User: The target is protein-disulfide reductase from Planoprotostelium fungivorum.

Target sequence: MSETIKVPTLIEISTDDLQGKIIAVYFSAHWCGPCRQFTPLLIATYQKLKEEGKPFEVVFISNDKDQAGFKSYFSKMPWKAVDFADEERRDAIGDKLHLKGLPTLIVLNSEGKVLSKNGQPDVTKLKEKAFDVWSTTEPKEKGDCIVS

Starting minibinder: GLPEPAKVKFKNGREVILKPRPMTDEELVKFFEALGFEVIRIVVDEDGNRNFYVRPLKKISQKESNEINKEVFEILEKYYGYEYAESVLMFIEQ

Predicted complex (target, then binder):
């Protein structure tokens, strides 16, 4: 079962498990058709990057309606999640990242700066090769730092 | 006898009539049409889920698309159970 972490304003995302990694923040829900289609692709990409030894992590931020839906969906995911009970934090992260809809994958460097706001199309098009693009991207400074 | 059909009003103001038993693909097409969508195609994936690709009569935002998708899931879950709702995926194409 995957580990759940608290993210009060993303300050606590920088646990030992996230240090030095490219972090993909994944907004998703089990009721969402396109999310159900994308999640298996993201899982395959994640597993391939882990096999290649790439410093990559995914943090799932659920938009499911309740704990049961969250647990059912998250049980299939091999990565980390923001504590579902912390709705304030889930909403705050979405607001800070200007969430417009689902699925959304926002890719950050280890300092919490945005490398891509289009992670879902990046993964769809490039699969594990998206990591090389993200890792060589100049991060955006203003308004995009969300990890402490 | 058969249980009564249910009349359900969606947040977009449209009403749909649910059969008293889980709906077939043809009945789901009429359900989506009553909800304001044209069904473009149905694709059954390797897990047996029915993927309904639909086009709204008027353009809607991604947020509105997600909200309708959520509402459809919740209504299908309420009347036919979680497993049935999970087997029906809605994809809005514009």
């Amino acid at each position: 079962m995957s580990e759940t972490i608290k993210v009060p304003t993303l300050i606590e995302i920088s646990t030992d498990d996230l240090q030095g990694k490219i972090i993909a923040v994944y907004f998703s829900a089990h009721w969402c058709g396109p999310c159900r289609q994308f999640t298996p692709l993201l899982i395959a990409t994640y597993q391939k990057l882990k096999e290649e030894g790439k410093p990559f992590e995914v943090v799932f931020i659920s938009n499911d309606k309740d704990q049961a839906g969250f647990k059912s969906y998250f049980s299939k995911m091999p990565w980390k999640a923001v504590d579902f009970a912390d709705e304030e934090r889930r909403d705050a992260i979405g607001d800070k990242l200007h969430l417009k809809g689902l699925p959304t994958l926002i890719v950050l460097n280890s300092e919490g700066k945005v490398l891509s706001k289009n992670g879902q199309p990046d993964v769809t098009k490039l699969k594990e090769k998206a990591f090389d693009v993200w890792s060589t991207t100049e991060p955006k400074e203003k308004g995009d730092c969300i990890v402490s | 006898g058969l249980p009564e059909p249910a009349k359900v009003k969606f947040k977009n103001g449209r009403e749909v009539i649910l059969k008293p038993r889980p709906m077939t693909d043809e009945e789901l097409v009429k359900f989506f049409e009553a909800l304001g969508f044209e069904v473009i195609r149905i694709v059954v994936d390797e897990d047996g889920n029915r993927n309904f690709y639909v086009r709204p009569l008027k353009k809607i935002s991604q947020k509105e698309s997600n909200e309708i998708n959520k509402e459809v899931f919740e209504i299908l879950e309420k009347y036919y159970g979680y497993e049935y709702a999970e087997s029906v995926l809605m994809f809005i194409e514009q």

Reply: All structures and outcomes here come from a structural model and remain unverified by experiment.

User: What does p.Lys70Met do, in the binder's second helix?

Reply: Predicted affinity falls sharply. Like the lysine, Met70 rests against target Trp31, and it also reaches target Lys65. However, binder Gln62 and Asn66 both lose their hydrogen bonds to the backbone of target Leu102, which suggests that removing the charge disturbs the helix's seating.

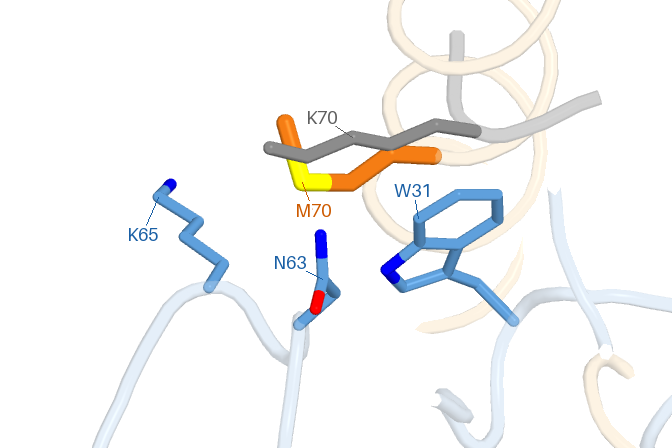
The p.Lys70Met site with target Trp31, Asn63 and Lys65, showing the old side chain in gray, the new in orange and target residues in blue. Throughout, dashed lines are the polar contacts of just the one model drawn; the text goes by what most predictions agree on, which may be fewer bonds.

User: And p.Gln62Glu + p.Lys70Phe?

Reply: This pair is expected to hurt badly, and the model cannot place the binder reliably. In the starting design, binder Gln62 donates a hydrogen bond to the target Leu102 backbone, which a charged glutamate could not do. Lys70 changes too, so neither mutation can be blamed alone.

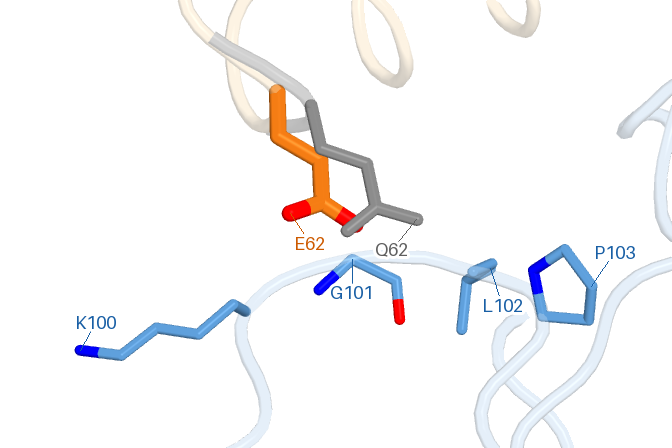
The p.Gln62Glu variant laid onto the earlier pose, with target Lys100, Gly101, Leu102 and Pro103.

User: How does p.Asn69Met + p.Leu89Phe fare?

Reply: It is computed to be strongly unfavorable, with no trustworthy bound arrangement. Binder Asn69 hydrogen-bonds to the backbone of target Trp31 and Gly33, a role methionine cannot fill. Binder Leu89, in the fifth strand, lies against target Gly33 and Arg36, where a ring may be too bulky. Either could be responsible.

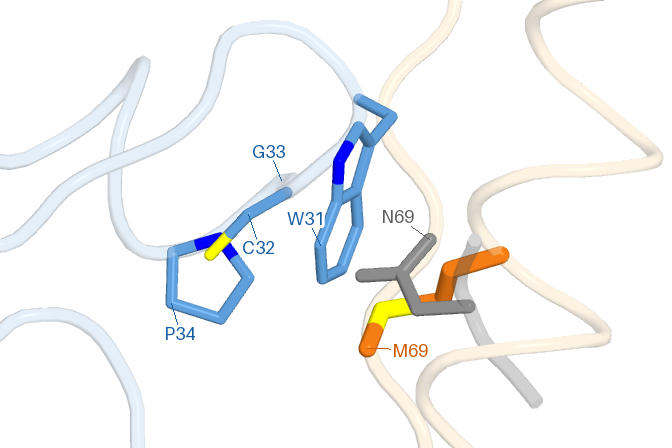
The p.Asn69Met site with target Trp31, Cys32, Gly33 and Pro34.

User: What about p.Glu86Arg, in the third helix?

Reply: Predicted affinity drops steeply, and the binder's position becomes uncertain. The original glutamate forms a salt bridge with target Lys76 and a hydrogen bond with target His30. Arginine probably brings repulsion, since target Arg36 is also close.

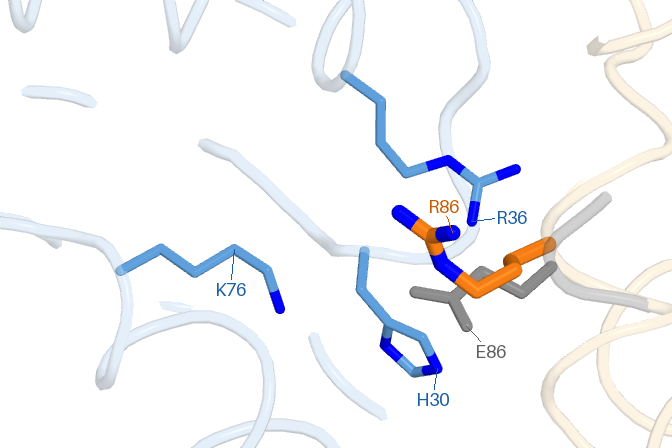
The p.Glu86Arg site with target His30, Arg36 and Lys76.

User: What happens with p.Tyr82Leu + p.Leu89Gln?

Reply: Together they are expected to hurt greatly, and no dependable complex emerges. Leucine lacks the hydroxyl that binder Tyr82 offers target His30, while glutamine puts a polar group where binder Leu89 supplies nonpolar packing. This step cannot separate the two effects.

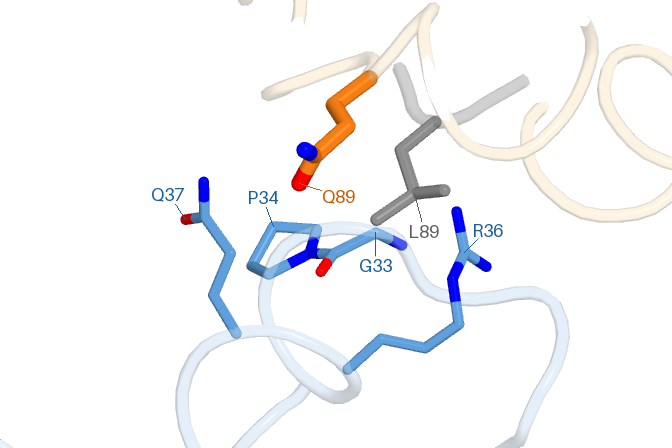
The p.Leu89Gln site with target Gly33, Pro34, Arg36 and Gln37.

User: And p.Lys63Arg + p.Leu89Ile?

Reply: Predicted affinity rises, and this becomes the current lead, with both mutations carried forward. Binder Arg63 only grazes target Leu99 and Lys100, much as the lysine grazed Lys100. Binder Ile89 stays against target Arg36 but leaves Gly33, and binder Glu86 loses its hydrogen bond to target His30. Both substitutions preserve the side chain's character, but the contacts do not explain the gain or show which one provides it.

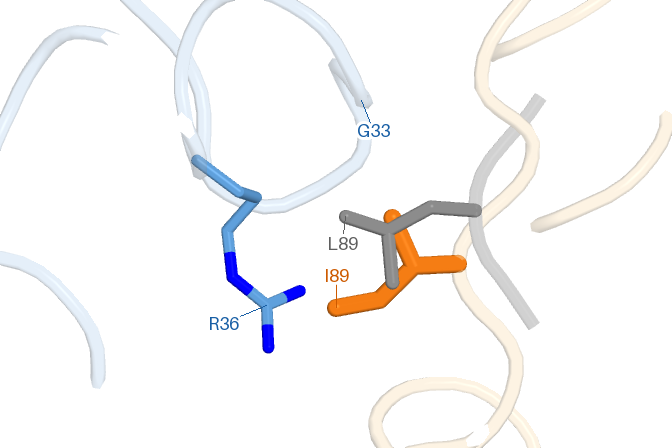
The p.Leu89Ile site with target Gly33 and Arg36.

User: What does p.Arg63His + p.Glu86Phe do to that design?

Reply: The combination is computed to be very unfavorable. Binder His63 still just brushes target Lys100. Binder Phe86 keeps the contact with target His30 and adds packing on Arg36, but binder Asn69 and Tyr82 lose their hydrogen bonds to target Trp31 and His30, respectively. Extra packing may be a poor trade for those bonds and the negative charge, though neither mutation is isolated.

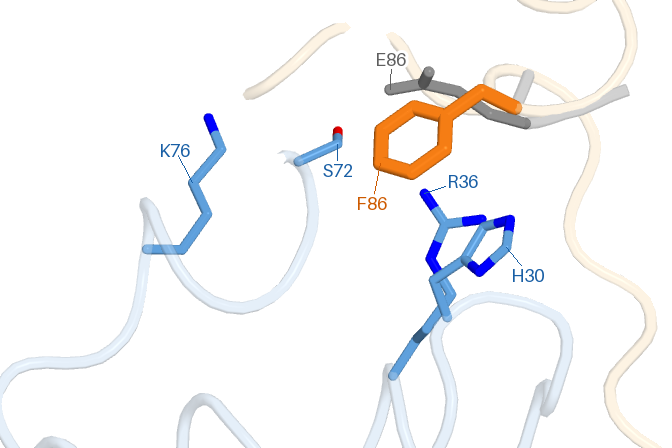
The p.Glu86Phe site with target His30, Arg36, Ser72 and Lys76.

User: How about p.Phe91Leu, in the fifth strand?

Reply: It is expected to help substantially, and it joins the two earlier mutations in the current lead. Binder Phe91 touched target Pro34 and Gln37, and leucine keeps both while adding Gly33. Elsewhere, binder Ile89 gains contact with target Gly33, binder Asn69 with target Cys32, and binder Tyr82 with target Ser72. The smaller side chain seems to let the surfaces settle closer together.

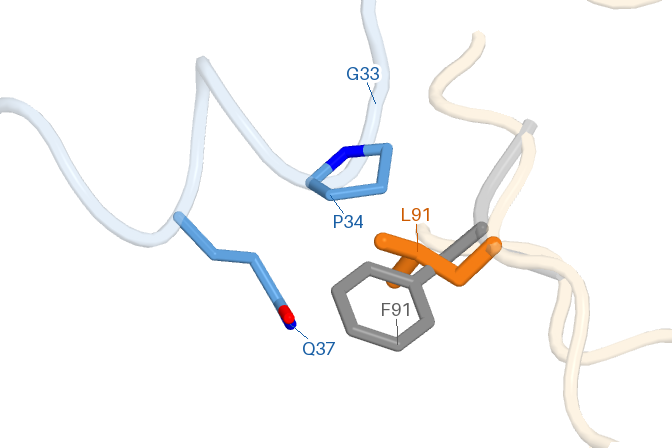
The p.Phe91Leu site with target Gly33, Pro34 and Gln37.

User: What about p.Phe73Leu, in the second helix?

Reply: Here predicted affinity falls a long way, and the model finds no convincing placement. Binder Phe73 lies against target Trp31. Leucine is also hydrophobic, but it probably cannot replace a broad aromatic surface beside the tryptophan ring.

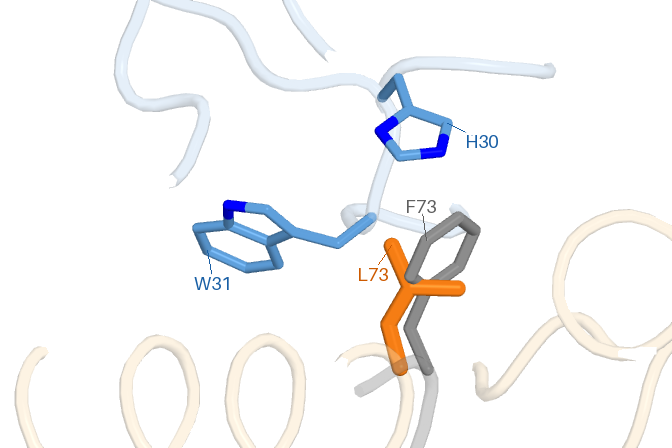
The p.Phe73Leu site with target His30 and Trp31.

User: And p.Glu86Lys?

Reply: That is expected to hurt severely. Binder Lys86 retains the packing on target His30 and the backbone hydrogen bond to target Arg36, but the current lead's salt bridge to target Lys76 disappears. Binder Asn69 also loses touch with target Cys32. Taken with the arginine result, this suggests that the basic patch disfavors a positive partner.

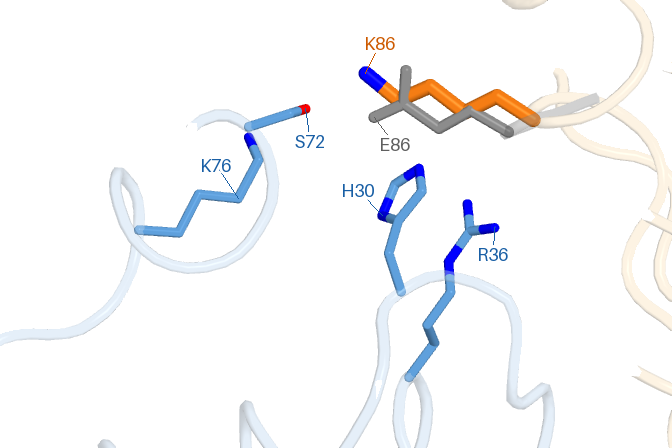
The p.Glu86Lys site with target His30, Arg36, Ser72 and Lys76.

User: What is the effect of p.Gln62His?

Reply: It is computed to be unfavorable. Like glutamine, binder His62 contacts target Gly101 and hydrogen-bonds to the Leu102 backbone, and it even adds packing on Leu102. These contacts do not account for the decline, although a rigid ring may suit this loop less well than a flexible amide.

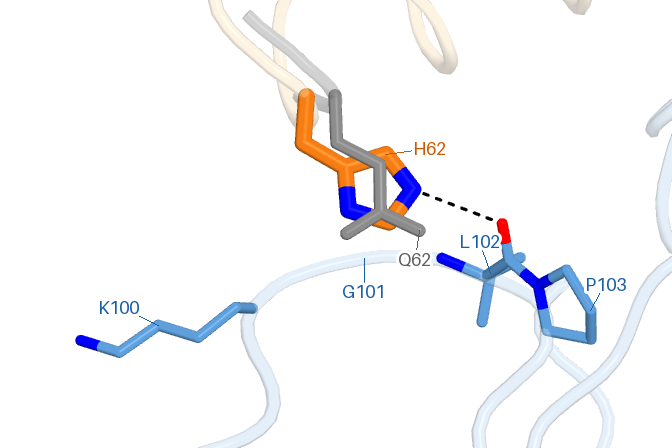
The p.Gln62His site with target Lys100, Gly101, Leu102 and Pro103.

User: How does p.Lys70Glu turn out?

Reply: Predicted affinity falls heavily. Binder Glu70 still lies against target Trp31, and binder Glu74 gains a salt bridge to target Lys65, so the contacts offer no clear cause. Since methionine also fares poorly here, lysine's positive charge may matter, perhaps by interacting with the tryptophan ring.

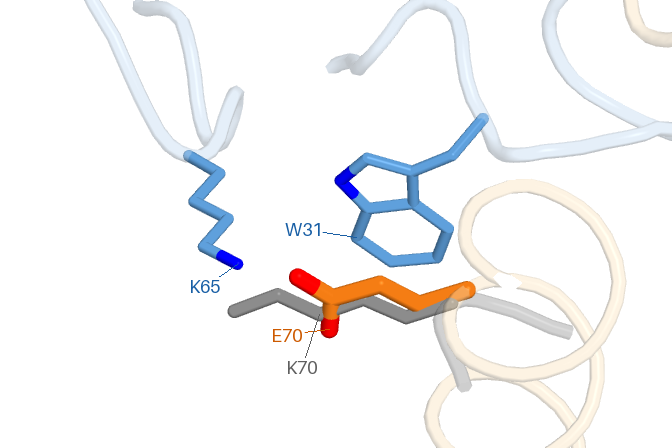
The p.Lys70Glu site with target Trp31 and Lys65.

User: What about p.Gln62Phe?

Reply: It is expected to hurt a great deal, leaving the binding arrangement unresolved. Phenylalanine's side chain cannot hydrogen-bond to the target Leu102 backbone. Histidine keeps that bond at a smaller predicted cost, which suggests that this position needs a donor.

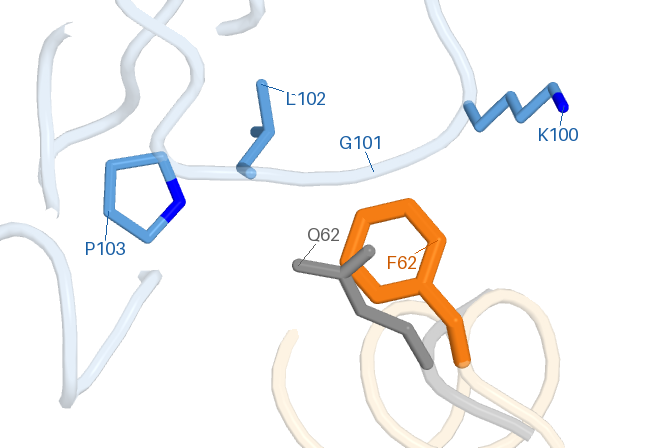
The p.Gln62Phe variant laid onto the earlier pose, with target Lys100, Gly101, Leu102 and Pro103.

User: And p.Tyr82Asn?

Reply: This mutation is computed to be highly unfavorable. Binder Tyr82 hydrogen-bonds to target His30 and nestles against His30, Gly69 and Ser72, whereas asparagine hardly reaches His30. A few contacts form elsewhere, but several vanish, including the salt bridge from binder Glu86 to target Lys76. Polarity without tyrosine's reach appears insufficient.

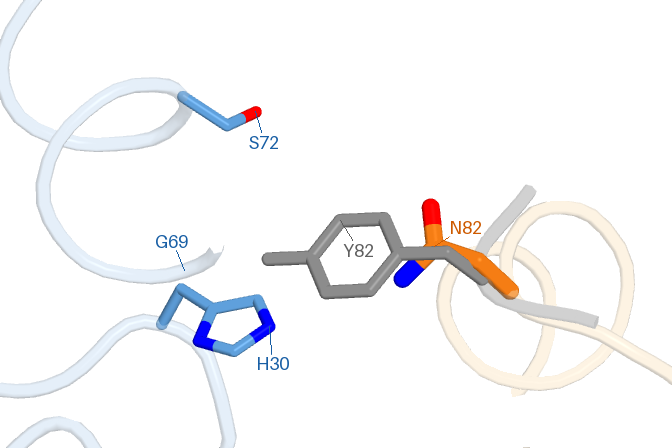
The p.Tyr82Asn site with target His30, Gly69 and Ser72.

User: What does p.Asn69Thr + p.Lys70Ile do?

Reply: Predicted affinity plunges, and the complex cannot be modelled with confidence. Threonine may be too short to reproduce binder Asn69's bonds to the target Trp31 and Gly33 backbone, and isoleucine removes the charge beside Trp31. Both also branch near the backbone, which helices tend to disfavor. Their separate effects are unknown.

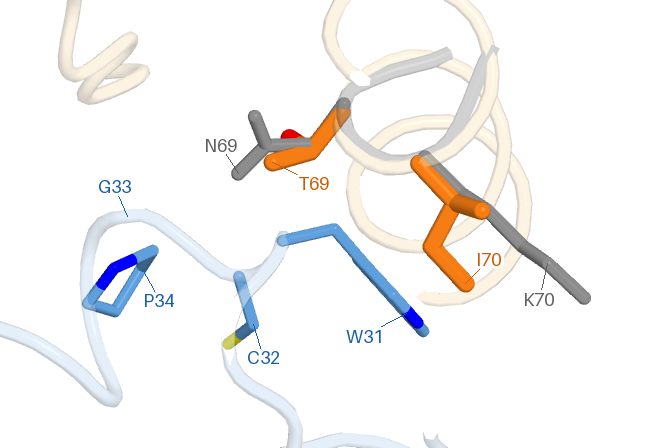
The p.Asn69Thr + p.Lys70Ile variant laid onto the earlier pose, with target Trp31, Cys32, Gly33 and Pro34.

User: Which design comes out best overall?

Reply: The one carrying p.Lys63Arg + p.Leu89Ile + p.Phe91Leu. Its predicted affinity is far above the starting design's, and its interface is modelled with confidence.

Final sequence: GLPEPAKVKFKNGREVILKPRPMTDEELVKFFEALGFEVIRIVVDEDGNRNFYVRPLKKISQRESNEINKEVFEILEKYYGYEYAESVIMLIEQ

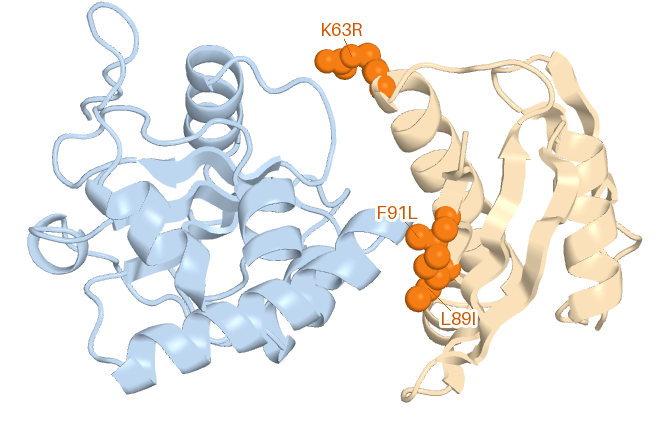
The whole final complex, with the target in pale blue, the binder in pale orange and side chains that differ from the start as orange spheres.

User: So what does this target want from a binder?

Reply: The predictions favor surrounding target Trp31 with the binder's aromatic Phe73, positively charged Lys70 and the amide of Asn69, although position 69 is never changed alone. The target Leu102 backbone takes hydrogen bonds from binder Gln62 and Asn66. Near target His30 and Lys76, the binder does best with a long, hydrogen-bonding aromatic at 82 and an acid at 86.

Against the target surface from Gly33 to Gln37, the model prefers aliphatic side chains: leucine at binder position 91 most clearly, and isoleucine at 89, whose benefit cannot be separated from that of binder Arg63.

The changes it disfavors in the binder are a positive charge at 86, replacing Lys70, rings at 62, and shrinking Phe73 or Tyr82. Added contacts alone do not guarantee higher predicted affinity.